# Antibody variants against a Chryseobacterium oxidoreductase

The target, an oxidoreductase from Chryseobacterium (residues written without a prefix): MNNFIVLSKDFAANESAVIDLKSWGFINPLGALTFQNKTGLSARFLWQRDIISGNREKTGYFKEVTNDLGIKVSHYEGFITITNGGGKQYLEGELKI

The starting Fv (heavy chain H: and light chain L:, each numbered sequentially): VH: QVQLVQSGAEVKKPGSSVKVSCKASGGSFLGYAYSWVRQAPGQGLEYLGYIIPVADNTNYNEKFKGRVTITADKSTSTAYMELSSLRSEDTAVYYCARHPVLYSPDNDNLNVWGQGTMVTVSS VL: DVVMTQSPLSLPVTLGQPASISCRSSQSLSYYSPDNYLNWFQQRPGQSPRRLIYKVSNRDSGVPDRFSGSGSGTDFTLKISRVEAEDVGVYYCMQDLEGQYTFGQGTKLEIK

All structures and binding outcomes described here were computed, and none was measured.

## Tyrosine in place of H:Asn107

Tyrosine in place of H:Asn107, in CDR-H3, ranked better than the starting design and became the baseline. Neither side chain held a steady contact with the target, so the contacts did not explain the gain.

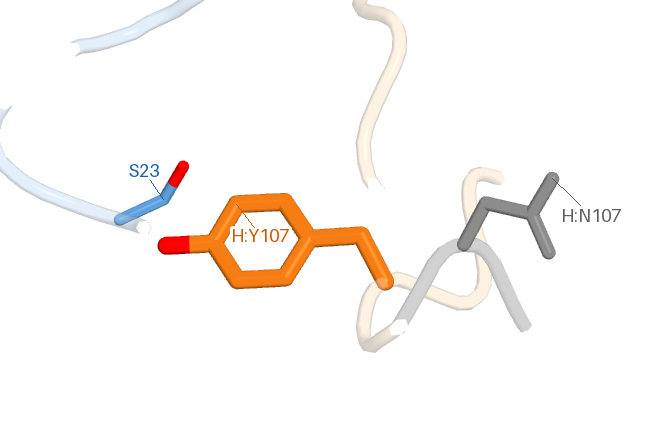
Tyrosine (orange) in place of H:Asn107 (gray), with target Ser23 (blue). Throughout, dashed lines are the polar contacts of just the one model drawn; a bond that most other predictions lack is treated as absent in the text.

## Arginine in place of H:Leu30

With arginine in place of H:Leu30, in CDR-H1, the design ranked worse. Leucine had rested against Tyr76 and Phe79, whereas arginine formed a salt bridge with Glu77. Other contacts appeared at Ser16, Val18 and Ser23, but H:Tyr103 lost its backbone hydrogen bond to Val18. The gains apparently did not repay the loss of that bond and of the hydrophobic cover over the aromatic pair.

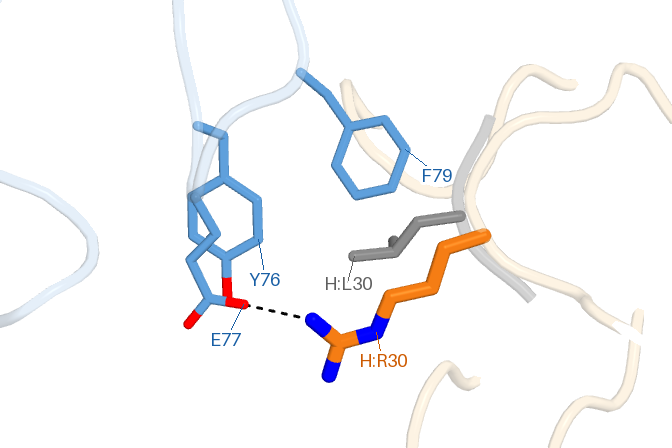
Arginine in place of H:Leu30, with target Tyr76, Glu77 and Phe79.

## Proline in place of L:Tyr37

Proline in place of L:Tyr37, in CDR-L1, ranked worse. The tyrosine had lain against Asp10 and hydrogen-bonded to it, while proline made no lasting contact. Proline probably lacked the reach, and may also have strained the local backbone.

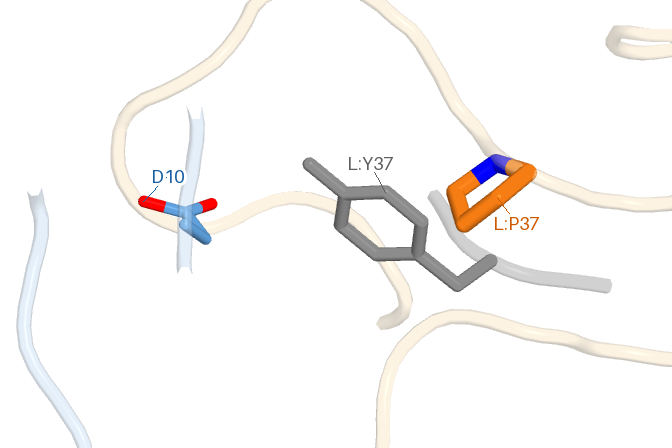
Proline in place of L:Tyr37, with target Asp10.

## Lysine in place of H:Tyr107

Lysine in place of H:Tyr107 left the ranking about unchanged, and tyrosine stayed. The lysine reached from CDR-H3 to form a salt bridge with Asp20, where tyrosine had no steady partner. The cost of desolvating the charges and ordering a flexible side chain may have cancelled the attraction.

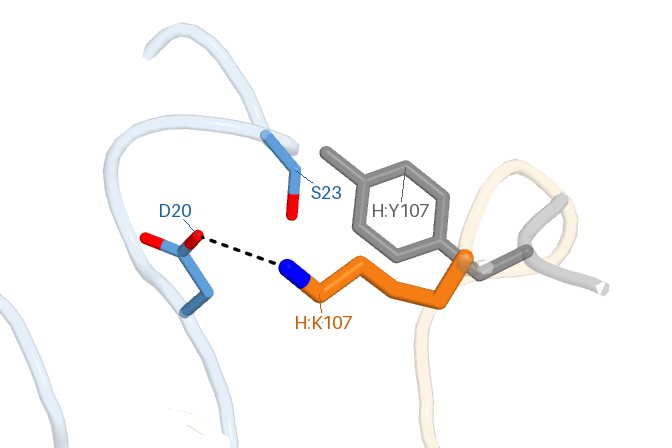
Lysine in place of H:Tyr107, with target Asp20 and Ser23.

## Phenylalanine in place of H:Tyr103 and L:Tyr37

A design with phenylalanine in place of both H:Tyr103 and L:Tyr37 ranked far worse and could not be placed reliably on the target. In the baseline, H:Tyr103 of CDR-H3 had touched Val6, Leu7 and Lys9, hydrogen-bonded to the Ser8 backbone and paired its own backbone with Val18. L:Tyr37 had hydrogen-bonded to Asp10. Since both rings remained, the missing hydroxyls were the likely cause, though either could have mattered more.

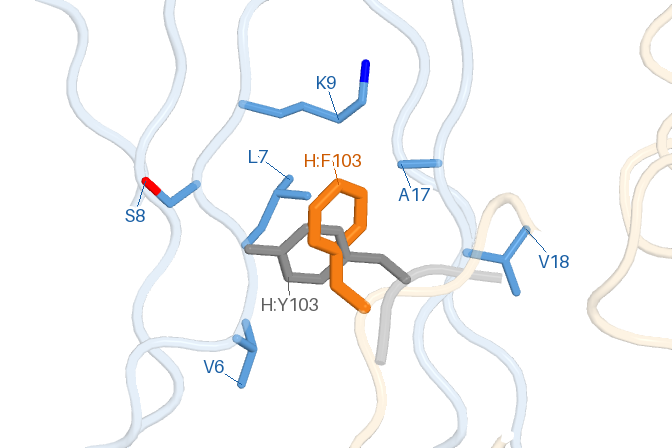
Phenylalanine in place of H:Tyr103, with target Val6 through Lys9, Ala17 and Val18.

## Phenylalanine in place of H:Leu30, serine in place of L:Tyr32

Combining phenylalanine in place of H:Leu30 with serine in place of L:Tyr32 ranked far worse, with no dependable model of the complex. Phenylalanine may have crowded Tyr76 and Phe79, where leucine had fitted. In CDR-L1, serine removed a ring that had leaned on Lys38 and Tyr90. The two effects could not be separated.

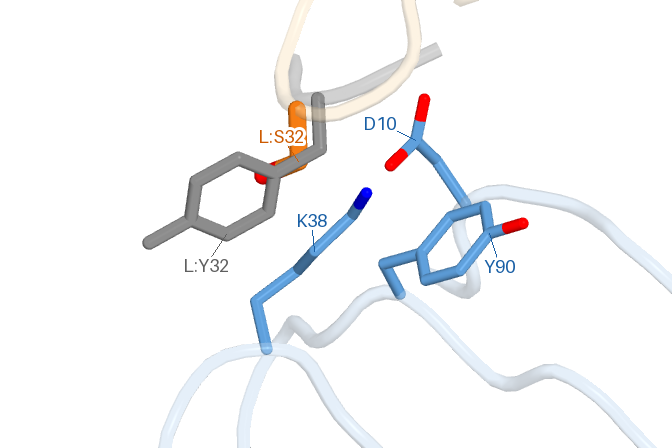
Serine in place of L:Tyr32, with target Asp10, Lys38 and Tyr90.

## Glutamine in place of H:Gly31

Glutamine in place of H:Gly31, in CDR-H1, ranked far worse and left the binding geometry uncertain. Glycine had only grazed Val18 and Phe79. There may have been no room for a long side chain, or the loop may have needed backbone angles that favor glycine.

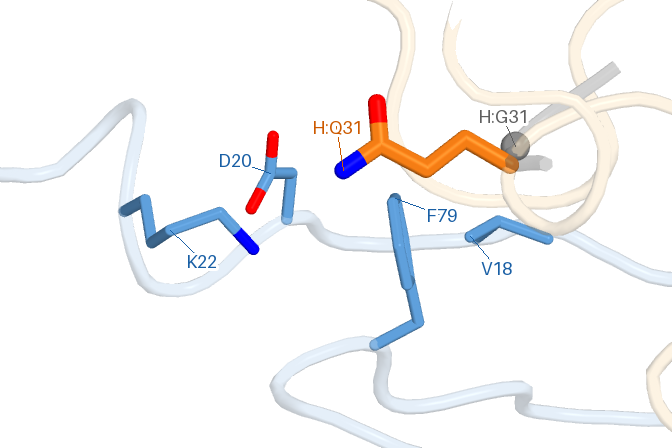
Glutamine in place of H:Gly31, overlaid on the earlier pose, with target Val18, Asp20, Lys22 and Phe79.

## Phenylalanine in place of L:Leu97, threonine in place of L:Gly99

In CDR-L3, phenylalanine in place of L:Leu97 together with threonine in place of L:Gly99 ranked better, and both were carried forward. Leucine had merely brushed Asp10, Ala12 and Glu15, and glycine had skimmed Ala12 and Ala13. Now the phenylalanine lay against Lys88, whose long aliphatic stem can support a ring, and threonine met Glu15. Fuller packing plausibly helped, but neither replacement was tested alone.

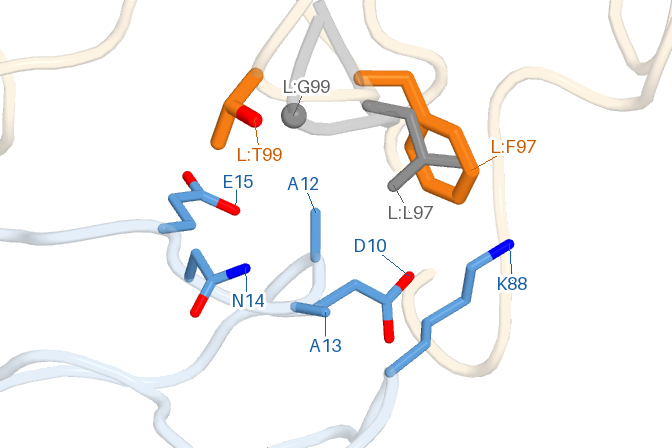
Phenylalanine in place of L:Leu97 and threonine in place of L:Gly99, with target Asp10, Ala12 through Glu15 and Lys88.

## Phenylalanine in place of L:Ser33

The design with phenylalanine in place of L:Ser33, in CDR-L1, ranked worse. It kept serine's backbone hydrogen bond to Asp10 and its contact with Tyr90, and also reached Ser8. These contacts did not account for the decline, though the bulk may have suited the loop poorly.

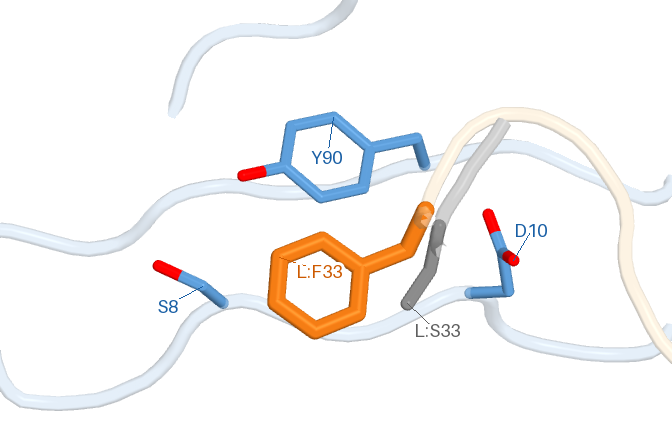
Phenylalanine in place of L:Ser33, with target Ser8, Asp10 and Tyr90.

## Tryptophan in place of H:Val54, lysine in place of L:Tyr31

Tryptophan in place of H:Val54, paired with lysine in place of L:Tyr31, ranked far worse and yielded no trustworthy complex. The CDR-H2 valine had nestled against Val18, Tyr76 and Phe79, and the CDR-L1 tyrosine against Asp10, Lys88 and Gln89. An oversized indole, or a positive charge replacing a ring beside Lys88, could each have been responsible.

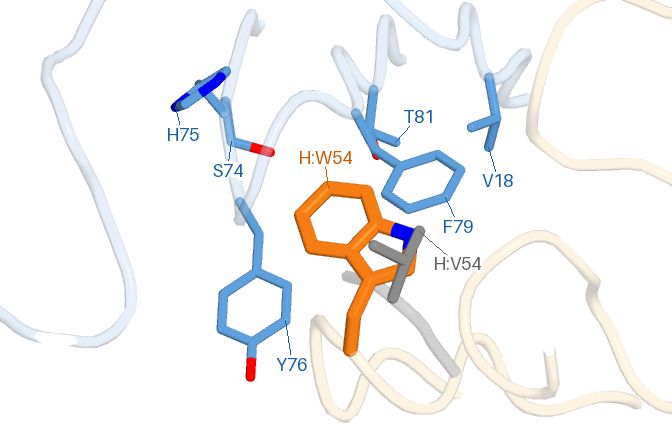
Tryptophan in place of H:Val54, overlaid on the earlier pose, with target Val18, Tyr76, Phe79 and neighbors.

## Threonine in place of H:Leu102

Threonine in place of H:Leu102, in CDR-H3, ranked about level with the baseline and was not kept. Leucine's packing against Val18 and Ile19 gave way to a hydrogen bond with the Val18 backbone, while H:Ile52 picked up Ser16. The trade appeared roughly even.

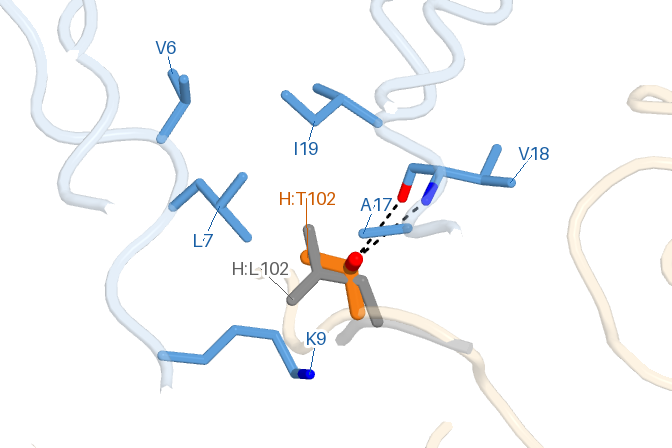
Threonine in place of H:Leu102, with target Ala17, Val18, Ile19 and neighbors.

## Tryptophan in place of L:Tyr37

The ranking hardly moved with tryptophan in place of L:Tyr37, so tyrosine remained. In this baseline it touched Lys9 and Asp10 only lightly. Tryptophan settled more firmly against Lys9, but the salt bridge from L:Glu98 to Lys88 disappeared, perhaps offsetting that gain.

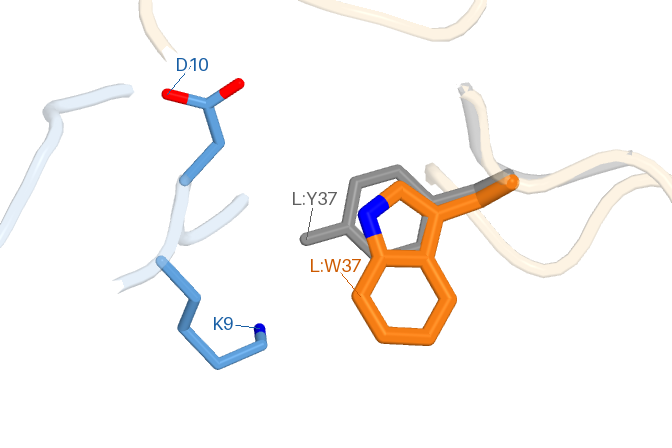
Tryptophan in place of L:Tyr37, with target Lys9 and Asp10.

## Isoleucine in place of H:Asn57

Isoleucine in place of H:Asn57, in CDR-H2, ranked better and joined the baseline. Asparagine had hydrogen-bonded to Ser16 and Thr83, whereas isoleucine made only glancing contact with those residues and Thr81. The contacts did not explain the improvement; possibly the old bonds had not paid for desolvating the amide.

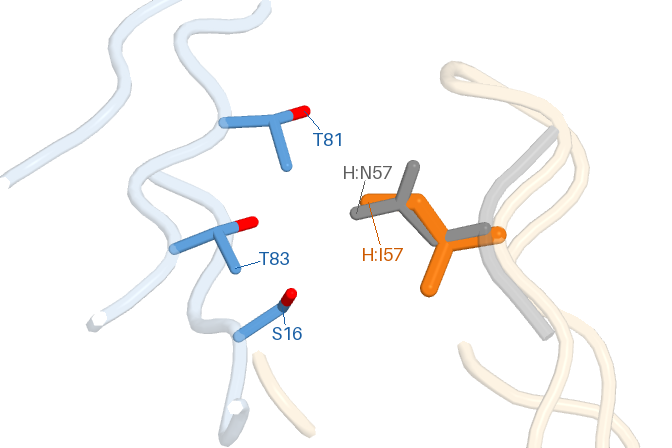
Isoleucine in place of H:Asn57, with target Ser16, Thr81 and Thr83.

## Methionine in place of H:Val54, tryptophan in place of H:Val101

With methionine in place of H:Val54 and tryptophan in place of H:Val101, the design ranked far worse, and its position on the target was unresolved. Both valines had pressed on Val18, from CDR-H2 and CDR-H3 respectively, and H:Val54 also met Tyr76 and Phe79. Crowding would fit both designs that enlarged H:Val54, but each carried a second replacement.

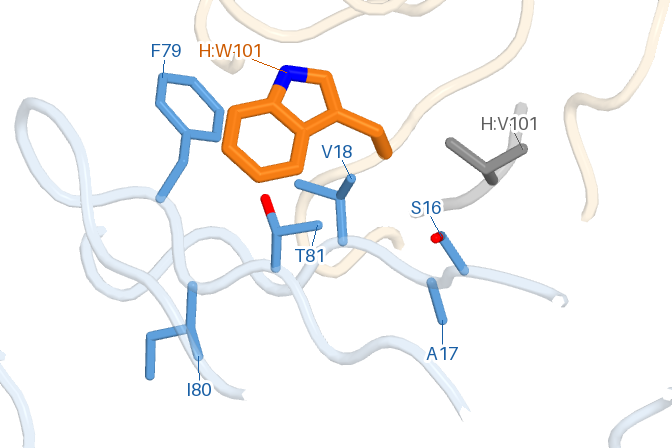
Tryptophan in place of H:Val101, overlaid on the earlier pose, with target Ser16 through Val18 and Phe79 through Thr81.

## Leucine in place of H:Pro100, valine in place of H:Leu102

Leucine in place of H:Pro100 with valine in place of H:Leu102 ranked better, and both were kept. Neither residue at H:100 engaged the target steadily, and valine preserved the packing against Val18 and Ile19. Farther along CDR-H3, H:Ser104 gained contact with Asp20 and a hydrogen bond to its backbone, while the H:Pro105 backbone bonded to Ser23. The pair may have let the loop settle closer, though neither could be credited alone.

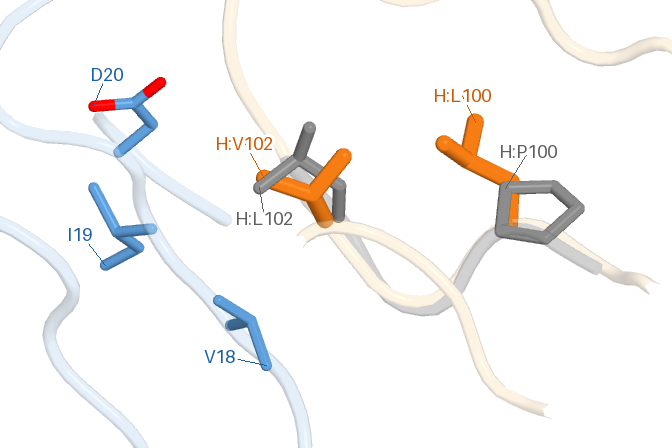
Leucine in place of H:Pro100 and valine in place of H:Leu102, with target Val18, Ile19 and Asp20.

## The final design and what the predictions favored

The best design overall: VH: QVQLVQSGAEVKKPGSSVKVSCKASGGSFLGYAYSWVRQAPGQGLEYLGYIIPVADITNYNEKFKGRVTITADKSTSTAYMELSSLRSEDTAVYYCARHLVVYSPDYDNLNVWGQGTMVTVSS VL: DVVMTQSPLSLPVTLGQPASISCRSSQSLSYYSPDNYLNWFQQRPGQSPRRLIYKVSNRDSGVPDRFSGSGSGTDFTLKISRVEAEDVGVYYCMQDFETQYTFGQGTKLEIK

It carried H:Ile57, H:Leu100, H:Val102, H:Tyr107, L:Phe97 and L:Thr99, and ranked far better than the start. In its confidently predicted interface, H:Tyr107 lay against Asp20 and hydrogen-bonded to it.

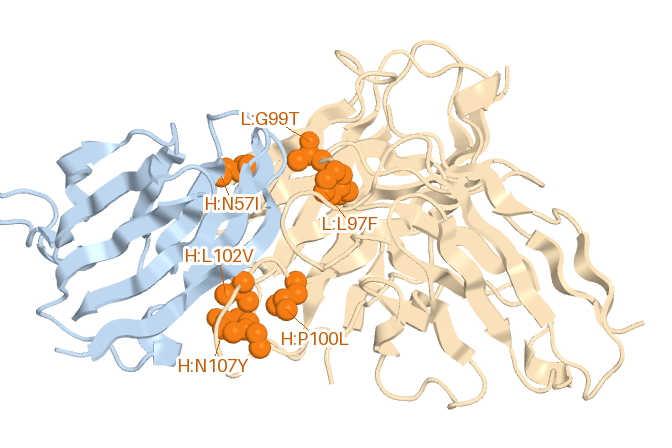
The final complex, with the target pale blue, the binder pale orange and side chains that differ from the start as orange spheres.

The predictions favored a CDR-H3 running along the target strand at Val18, held by backbone hydrogen bonds from H:Val101 and H:Tyr103 and continuing toward Asp20, Ser23 and Trp24. Modest aliphatic side chains at H:30, H:54, H:101 and H:102 suited the hydrophobic surface of Val18, Ile19, Tyr76 and Phe79, although H:102 also accepted threonine. Isoleucine was preferred to asparagine at H:57.

On the light chain, they favored CDR-L1 backbone bonds to Asp10, tyrosines at L:31 and L:32, a small serine at L:33, and tyrosine or tryptophan at L:37. In CDR-L3, a ring at L:97 and an acid at L:98 engaged Lys88, with threonine at L:99 meeting Glu15.

They argued against arginine at H:30, glutamine at H:31, phenylalanine at L:33 and proline at L:37. Paired replacements cautioned, less specifically, against enlarging the valines beside Val18 or stripping the interface tyrosines of their rings or hydroxyls. A new salt bridge or hydrogen bond did not by itself ensure better predicted binding.